Side-chain replacements in a minibinder against an Enterobacteriaceae cytoplasmic protein

The target is a cytoplasmic protein from Enterobacteriaceae.

Target sequence: MINFEDSGLFLLELCDVFPIKRYFDISNNILAQYEGDIVYNFFHGNSWFDLAHHLDFKSDGESLEKGCLYLQCDEFKYCFPLYIYASLINHEGWAFEYSFFLHYLTPGVMEENVFSDFIEQFNEQQRVLIYEFVLYKVKNVQDPMAIDAFARFWMLYS

Starting binder sequence: KKFVVFDFDFDGDSSSEEDFEKLIEAFLKKNGGNFSGFSDDQEEVLMIVLETYLPNSGDETRDLIESFIEKLR

Backbone model:
Amino acid sequence: MINFEDSGLFLLELCDVFPIKRYFDISNNILAQYEGDIVYNFFHGNSWFDLAHHLDFKSDGESLEKGCLYLQCDEFKYCFPLYIYASLINHEGWAFEYSFFLHYLTPGVMEENVFSDFIEQFNEQQRVLIYEFVLYKVKNVQDPMAIDAFARFWMLYS
Amino acid sequence: KKFVVFDFDFDGDSSSEEDFEKLIEAFLKKNGGNFSGFSDDQEEVLMIVLETYLPNSGDETRDLIESFIEKLR
């Protein structure tokens, strides 16, 4: 069981499971979106680990939220450990609230093919960590979006 | 490509509840109703989810969920 109560230790465990690219480059088509330049500048050229390490929800929360909508599937898959980490340390749920990223874990909310393609990009070790994260959010936070994700898919994950 | 923008309405109507009923039935069929190998944390999470959906369930689904809960505890 991963220790979700120690954010420093948990961040290290995320690094063991999710690779870090030194420079993460995203598509510039995001620049056409509303305030896309702010979101582009937040993600482009930064590893998910560096973003997690320097995260400040007051300045970064909107970029995290828009990242769920603006990033391409493979780009978002790379950043997913950042979202897991942010969710665990964002105790008040402001700005990054309601965790729209959890909808990527939830078939029926995401189109079925998009959901399947997203989940299949992770290896088994990564999916096990995501499963344990969903369990933690249901048990300790009773997060409605985590409950929905569990009910629609992760309950049958083994 | 661009992601679909969802309307994130979590409506409380019976349509969502009927989808959950089908999932519970699939879960019972998957393991033949056998819960061996579940950890205490997995059972606790399942209880939370079942109890979350129980109040809005129809009579037949309520009986199914309550029977399932009794098998867990």
């Amino acid at each position: 069981m991963i220790n979700f109560e120690d954010s420093g230790l948990f961040l290290l465990e995320l690094c063991d499971v999710f690779p870090i690219k030194r420079y993460f480059d995203i598509s510039n088509n995001i620049l056409a979106q509303y305030e896309g330049d702010i979101v582009y500048n937040f993600f482009h050229g930064n590893s998910w680990f560096d973003l997690a390490h320097h995260l400040d929800f007051k300045s970064d929360g909107e970029s995290l939220e828009k990242g769920c909508l603006y990033l391409q599937c493979d780009e978002f898959k790379y950043c997913f450990p950042l979202y897991i980490y942010a969710s665990l340390i964002n105790h008040e749920g402001w700005a990054f609230e309601y965790s729209f990223f959890l909808h990527y874990l939830t078939p029926g909310v995401m189109e079925e093919n998009v959901f399947s393609d997203f989940i299949e990009q992770f290896n088994e070790q990564q999916r096990v960590l995501i499963y344990e994260f969903v369990l933690y959010k249901v048990k300790n936070v009773q997060d409605p979006m985590a409950i929905d994700a569990f009910a629609r898919f992760w309950m049958l994950y083994s | 490509k661009k992601f679909v923008v969802f309307d994130f309405d979590f409506d409380g109507d019976s349509s969502s509840e009927e989808d959950f009923e089908k999932l519970i039935e699939a879960f019972l069929k998957k393991n033949g109703g056998n819960f061996s190998g579940f950890s205490d944390d997995q059972e606790e999470v399942l209880m939370i989810v079942l109890e979350t959906y129980l109040p809005n369930s129809g009579d037949e689904t309520r009986d199914l969920i309550e029977s399932f809960i009794e098998k867990l505890r």

All structures and binding changes here are computed from modelled interfaces, not measured.

Candidate 1 combines p.Lys2Arg, p.Gln42Leu and p.Val49Thr, and is predicted to stabilize the complex greatly. The starting binder has no reliable placement, but now its second helix settles on the target: Leu42 rests on target Phe150, and Thr49 on target Ile147, Phe150 and Ala151. Binder Arg2 finds no lasting partner. Covering this nonpolar patch plausibly helps, though no replacement is tested alone. All three enter the parent sequence.

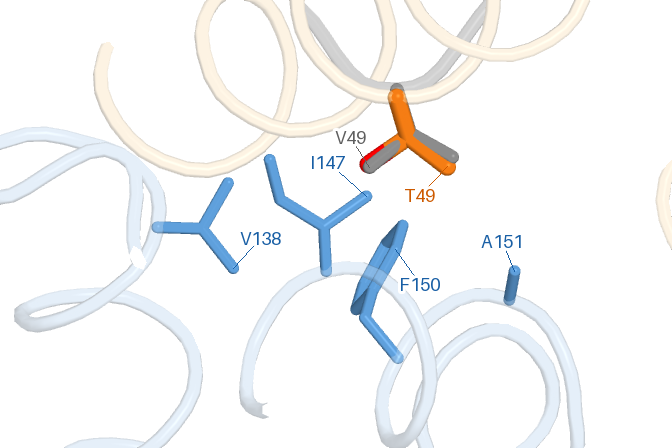
The p.Val49Thr site, with the old side chain in gray, the new one in orange, and target Val138, Ile147, Phe150 and Ala151 in blue. Throughout, dashed lines are the polar contacts of just the one model drawn; the text goes by what most predictions agree on, which may be fewer bonds.

Candidate 2 carries p.Phe8Arg and p.Val45Leu, and the predicted effect is strongly negative. In the parent, loop residue Phe8 lies against target Asp148, while Val45 nestles among target Leu135, Val138, Lys139 and Phe150. The candidate cannot be placed reliably. Leucine may crowd that site, but the arginine could also be responsible. Neither is kept.

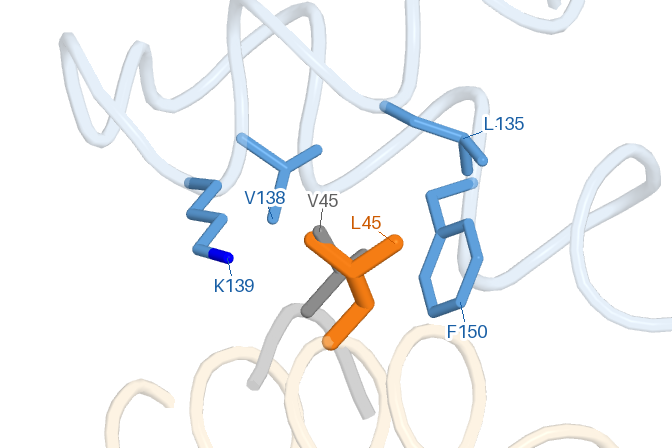
The p.Val45Leu site with target Leu135, Val138, Lys139 and Phe150.

Candidate 3, p.Phe3Tyr, leaves predicted stability essentially unchanged. With an added hydroxyl, this binder loop residue loses its contact with target Phe100, while binder Leu42 gains one with target Ser158. The lost contact seems dispensable or compensated, and the parent sequence stays.

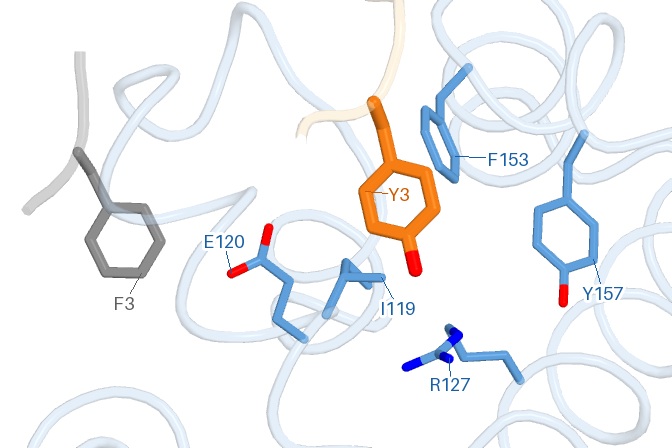
The superimposed p.Phe3Tyr site with target Ile119, Glu120, Arg127, Phe153 and Tyr157.

Candidate 4, with p.Val45Met and p.Thr52Val, is predicted to destabilize the complex severely. Both sit in the second helix, where Val45 fills the site beside target Val138 and Thr52 leans on target Ile147. No dependable binding geometry remains. Either methionine's length or the loss of threonine's hydroxyl could be at fault, and both replacements are dropped.

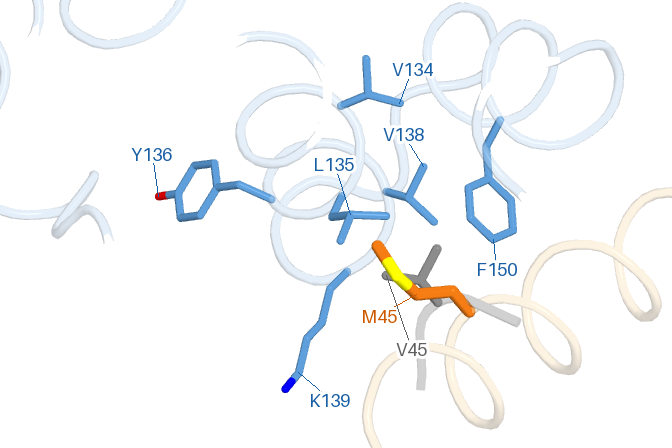
The p.Val45Met site with target Leu135, Val138, Lys139 and Phe150.

Candidate 5 introduces p.Arg2Ile, p.Phe8Tyr and p.Ile48Phe, with a strongly negative predicted effect. The parent's Arg2 has no stable contact, its Phe8 meets target Asp148, and its Ile48 fits against target Val138, Gln142 and Ile147. An aromatic ring may be too bulky at position 48, but the candidate's placement is too uncertain to tell. The parent sequence stands.

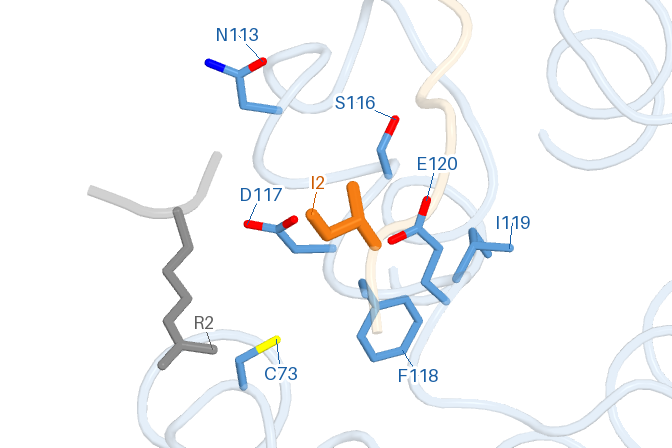
The superimposed p.Arg2Ile site with target Cys73, Asn113, Asp117 and Phe118.

Candidate 6, p.Asp41Phe, is predicted to destabilize the complex sharply. In the binder's second helix, Asp41 touches target Met1 and forms a salt bridge with target Lys139. Phenylalanine cannot pair with that positive charge and adds bulk, which probably explains why the binder no longer docks convincingly. Aspartate stays.

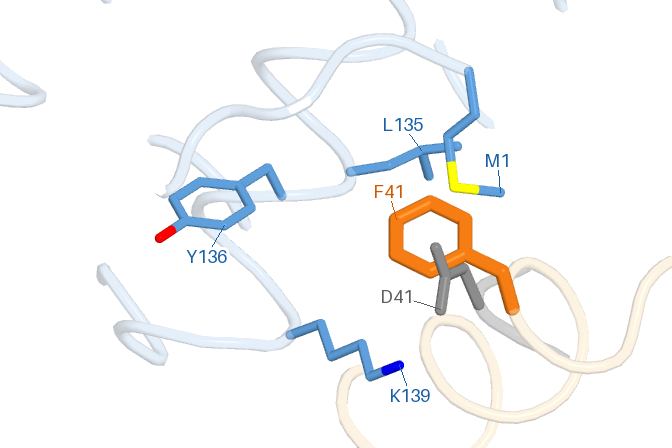
The p.Asp41Phe site with target Met1, Leu135, Tyr136 and Lys139.

For candidate 7, p.Phe20Asp with p.Leu23Gly, the predicted effect is negative. In the first helix, Phe20 covers target Ala151, and Leu23 covers target Arg152, Met155 and Leu156. The new Asp20 pairs with target Arg152 but sits near the like charge of target Asp148, while Gly23 only grazes the surface. The binder shifts, and its Ser16 and Asp19 also engage target Arg152. These polar gains apparently fail to offset the repulsion, lost packing or glycine's weaker helix formation, and the pair is discarded.

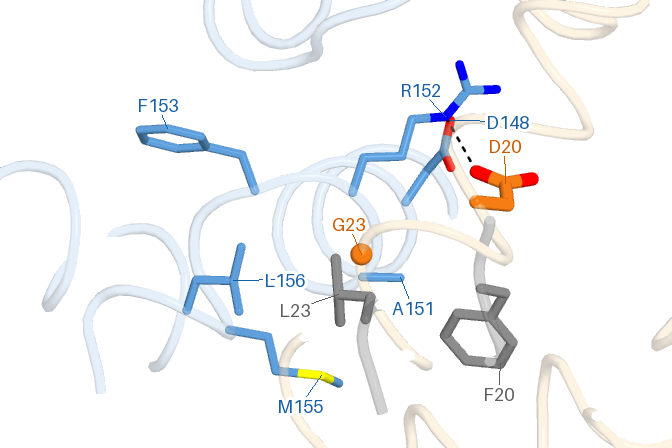
The p.Phe20Asp and p.Leu23Gly sites with target Asp148, Ala151, Arg152, Met155 and Leu156.

Candidate 8 pairs p.Val45Glu with p.Leu46His and is predicted to destabilize the complex greatly. Both parent residues contact target Phe150, and Leu46 also reaches target Met155. The candidate finds no trustworthy placement, plausibly because burying charged or polar groups on this greasy surface strips them of water. Neither is retained.

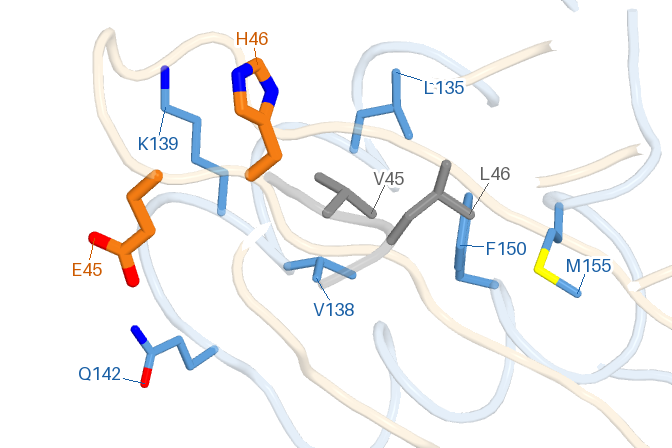
The superimposed p.Val45Glu and p.Leu46His sites with target Leu135, Val138, Lys139, Phe150 and Met155.

Candidate 9 contains p.Arg2Phe, p.Thr49Val and p.Tyr53Trp, and its predicted effect is strongly negative. Binder Arg2 has no firm contact to lose, but Thr49 sits on the patch around target Phe150, and Tyr53 touches target Ala151 and hydrogen-bonds to target Asp148. Docking becomes uncertain. Returning to valine or enlarging the ring may spoil the fit, and the parent sequence is kept.

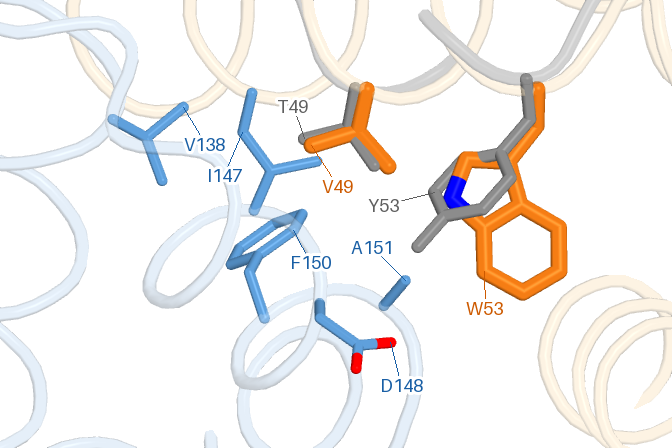
The p.Thr49Val and p.Tyr53Trp sites with target Ile147, Asp148, Phe150 and Ala151.

Candidate 10, p.Thr52Val alone, is predicted to destabilize the complex severely. The binder loses its defined placement, so this replacement could account for candidate 4 without any harm from Met45. Binder Thr52 simply rests against target Ile147, and valine is similar in shape, so the contacts do not explain the result. Threonine remains.

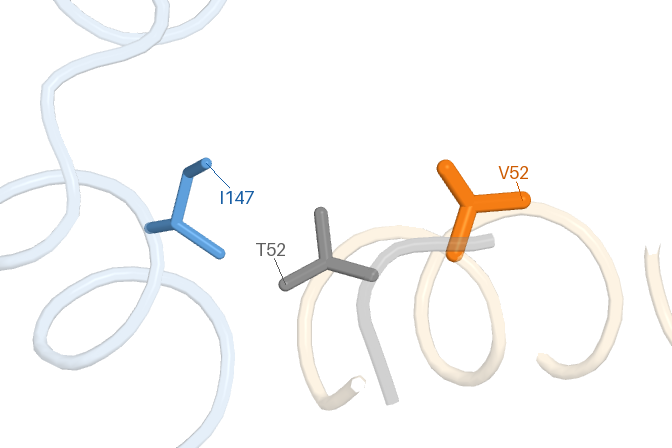
The superimposed p.Thr52Val site with target Ile147.

Candidate 11, p.Val5Leu, has a positive predicted effect. Valine in this binder loop has no persistent partner, and the longer leucine just brushes target Val109. The benefit may be indirect: binder Phe3 gains contact with target His103, binder Lys30 hydrogen-bonds to the backbone of target Ser158, and binder Glu44 forms a salt bridge with target Lys139. Leu5 joins the parent sequence.

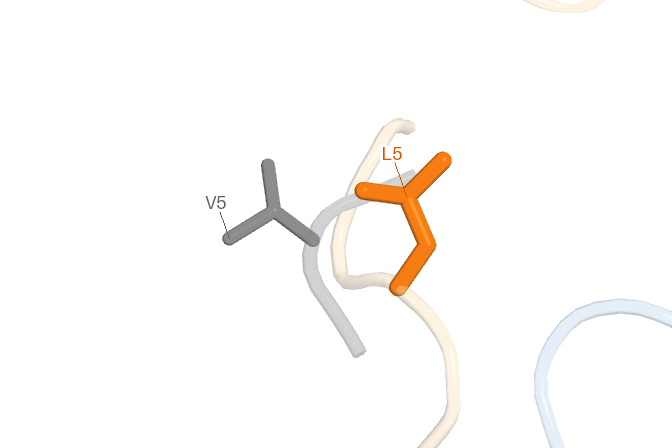
The p.Val5Leu site, with no target residue near enough to draw.

Candidate 12 makes p.Leu5Val and p.Lys30Gly, which together are predicted to destabilize the complex strongly. The light touch on target Val109 disappears, as do the hydrogen bonds from first-helix Lys30 to the backbone of target Leu156 and Ser158. The binder moves, separating its Phe3 from target His103 and its Leu23 from target Ala151. Glycine may loosen the helix while valine undoes the previous gain. Both are rejected.

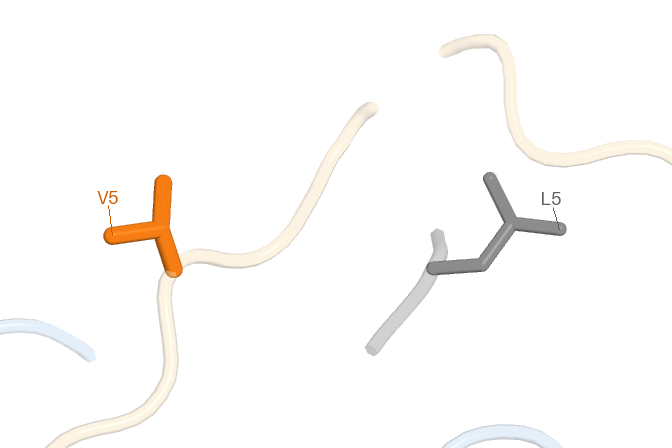
The superimposed p.Leu5Val site, with no target residue near enough to draw.

Candidate 13, with p.Leu23Asn and p.Tyr53Phe, is predicted to stabilize the complex. Like leucine, Asn23 lies against target Met155 and Leu156, but it also hydrogen-bonds to the backbone of target Ala151 and Arg152. Binder Phe53 keeps tyrosine's contact with target Ala151, though not with Ile147. Elsewhere, binder Phe10 reaches target Pro144 and Asp148, and binder Ser16 hydrogen-bonds to that aspartate. These gains seem to outweigh the lost links from binder Lys30 to target Ser158 and binder Leu46 to target Met155. Both replacements enter the parent sequence, their separate shares unknown.

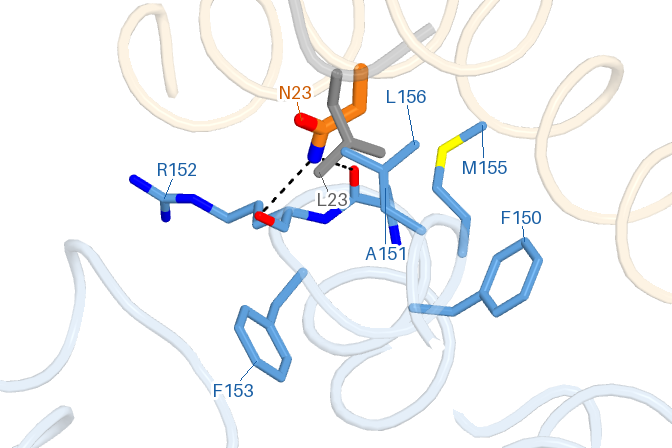
The p.Leu23Asn site with target Ala151, Arg152, Met155 and Leu156.

Candidate 14 combines p.Ala26Met, p.Val45Ala and p.Leu46Ala, and the predicted effect is strongly negative. Met26 keeps alanine's contact with target Leu156, but Ala45 no longer reaches target Leu135 or Lys139, and Ala46 only skims target Phe150 and Met155. The binder shifts, and its Phe10 and Ser16 lose their new contacts. Shortening two neighboring side chains probably hollows out the interface. None is carried forward.

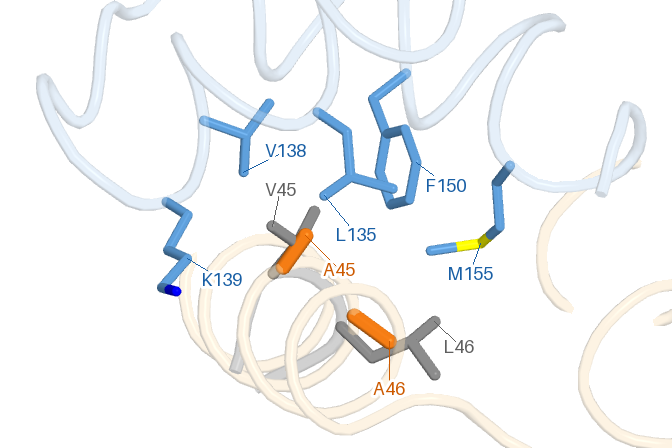
The p.Val45Ala and p.Leu46Ala sites with target Leu135, Val138, Lys139, Phe150 and Met155.

Candidate 15, p.Ala26Met alone, is predicted to be about neutral. Either side chain at this first-helix position touches target Leu156, so extra length appears to add little. This points toward the two alanine replacements as the trouble in candidate 14. The parent sequence keeps Ala26.

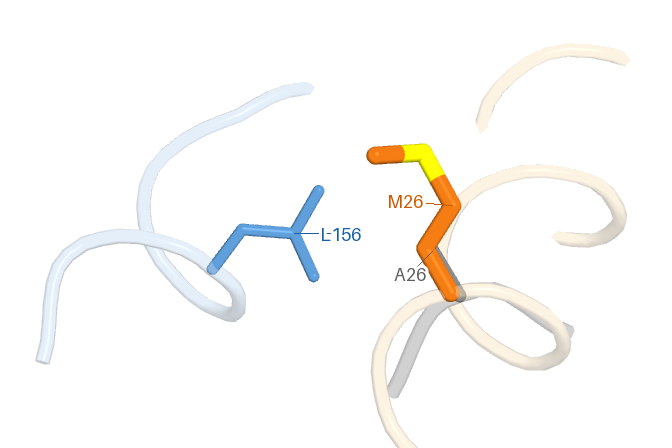
The p.Ala26Met site with target Leu156.

Candidate 16 joins p.Lys1Gly with p.Val45Ala, and predicted stability hardly moves. Ala45 retains target Val138 and Phe150 while giving up Leu135 and Lys139. Binder Gly1 grazes target Glu111, where lysine had no regular contact, and binder Arg2 now engages target Leu71, Cys73 and Tyr104, though binder Phe10 leaves target Pro144. Ala45 is thus tolerated or compensated, which casts suspicion on p.Leu46Ala in candidate 14 without isolating it. The parent sequence is unchanged.

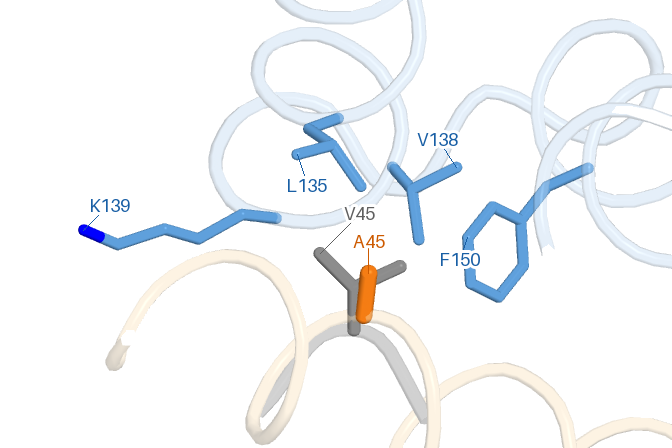
The p.Val45Ala site with target Leu135, Val138, Lys139 and Phe150.

Candidate 17, with p.Glu44Lys and p.Ile48Val, is predicted to destabilize the complex greatly. Binder position 44 still meets target Lys139, and Val48 keeps target Val138 while adding Ile147. Despite added packing by binder Asp41 and Leu46, binder Phe10 loses target Pro144 and Asp148. Repulsion between the two lysines is a plausible cause, though not tested alone. Neither replacement is kept.

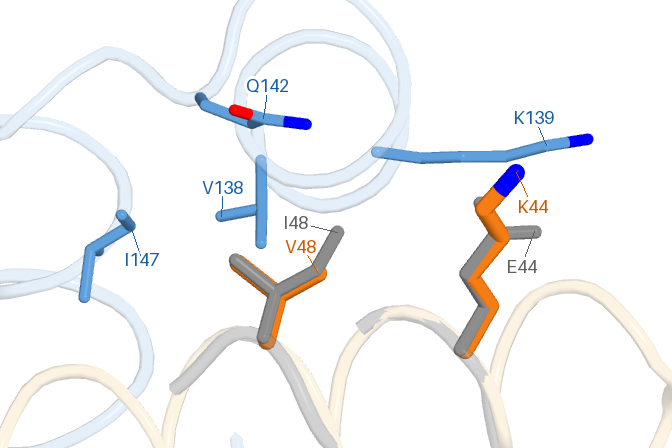
The p.Glu44Lys and p.Ile48Val sites with target Val138, Lys139, Gln142 and Ile147.

The best design overall is candidate 13, carrying p.Lys2Arg, p.Val5Leu, p.Leu23Asn, p.Gln42Leu, p.Val49Thr and p.Tyr53Phe. Its interface is confidently modelled, and its complex is predicted to be far more stable than the starting one.

Final binder sequence: KRFVLFDFDFDGDSSSEEDFEKNIEAFLKKNGGNFSGFSDDLEEVLMITLETFLPNSGDETRDLIESFIEKLR

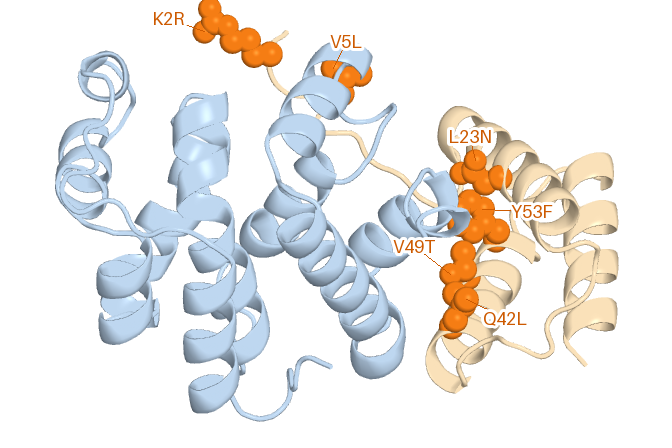
The final complex, with the target in pale blue, the binder in pale orange, and side chains that differ from the start as orange spheres.

The predictions favor a second helix that covers the nonpolar surface around target Val138, Ile147, Phe150 and Ala151, using aliphatic Leu42, Val45, Leu46 and Ile48, threonines at 49 and 52, and aromatic Phe53. Acidic side chains at binder positions 41 and 44 suit target Lys139. In the first helix, they favor nonpolar Phe20, Ala26 and Phe27 against target Met155 and Leu156, with Asn23 bonding to the target backbone. Binder Phe10 and Ser16 meet target Asp148, binder Asp13 and Asp19 pair with target Arg152, and leucine is preferred to valine at binder position 5.

The clearest things to avoid are phenylalanine at binder position 41 and valine at 52. Less directly, the combined replacements argue against glycine in the first helix, positive charge at 44, and making positions 45 and 46 both polar or both small.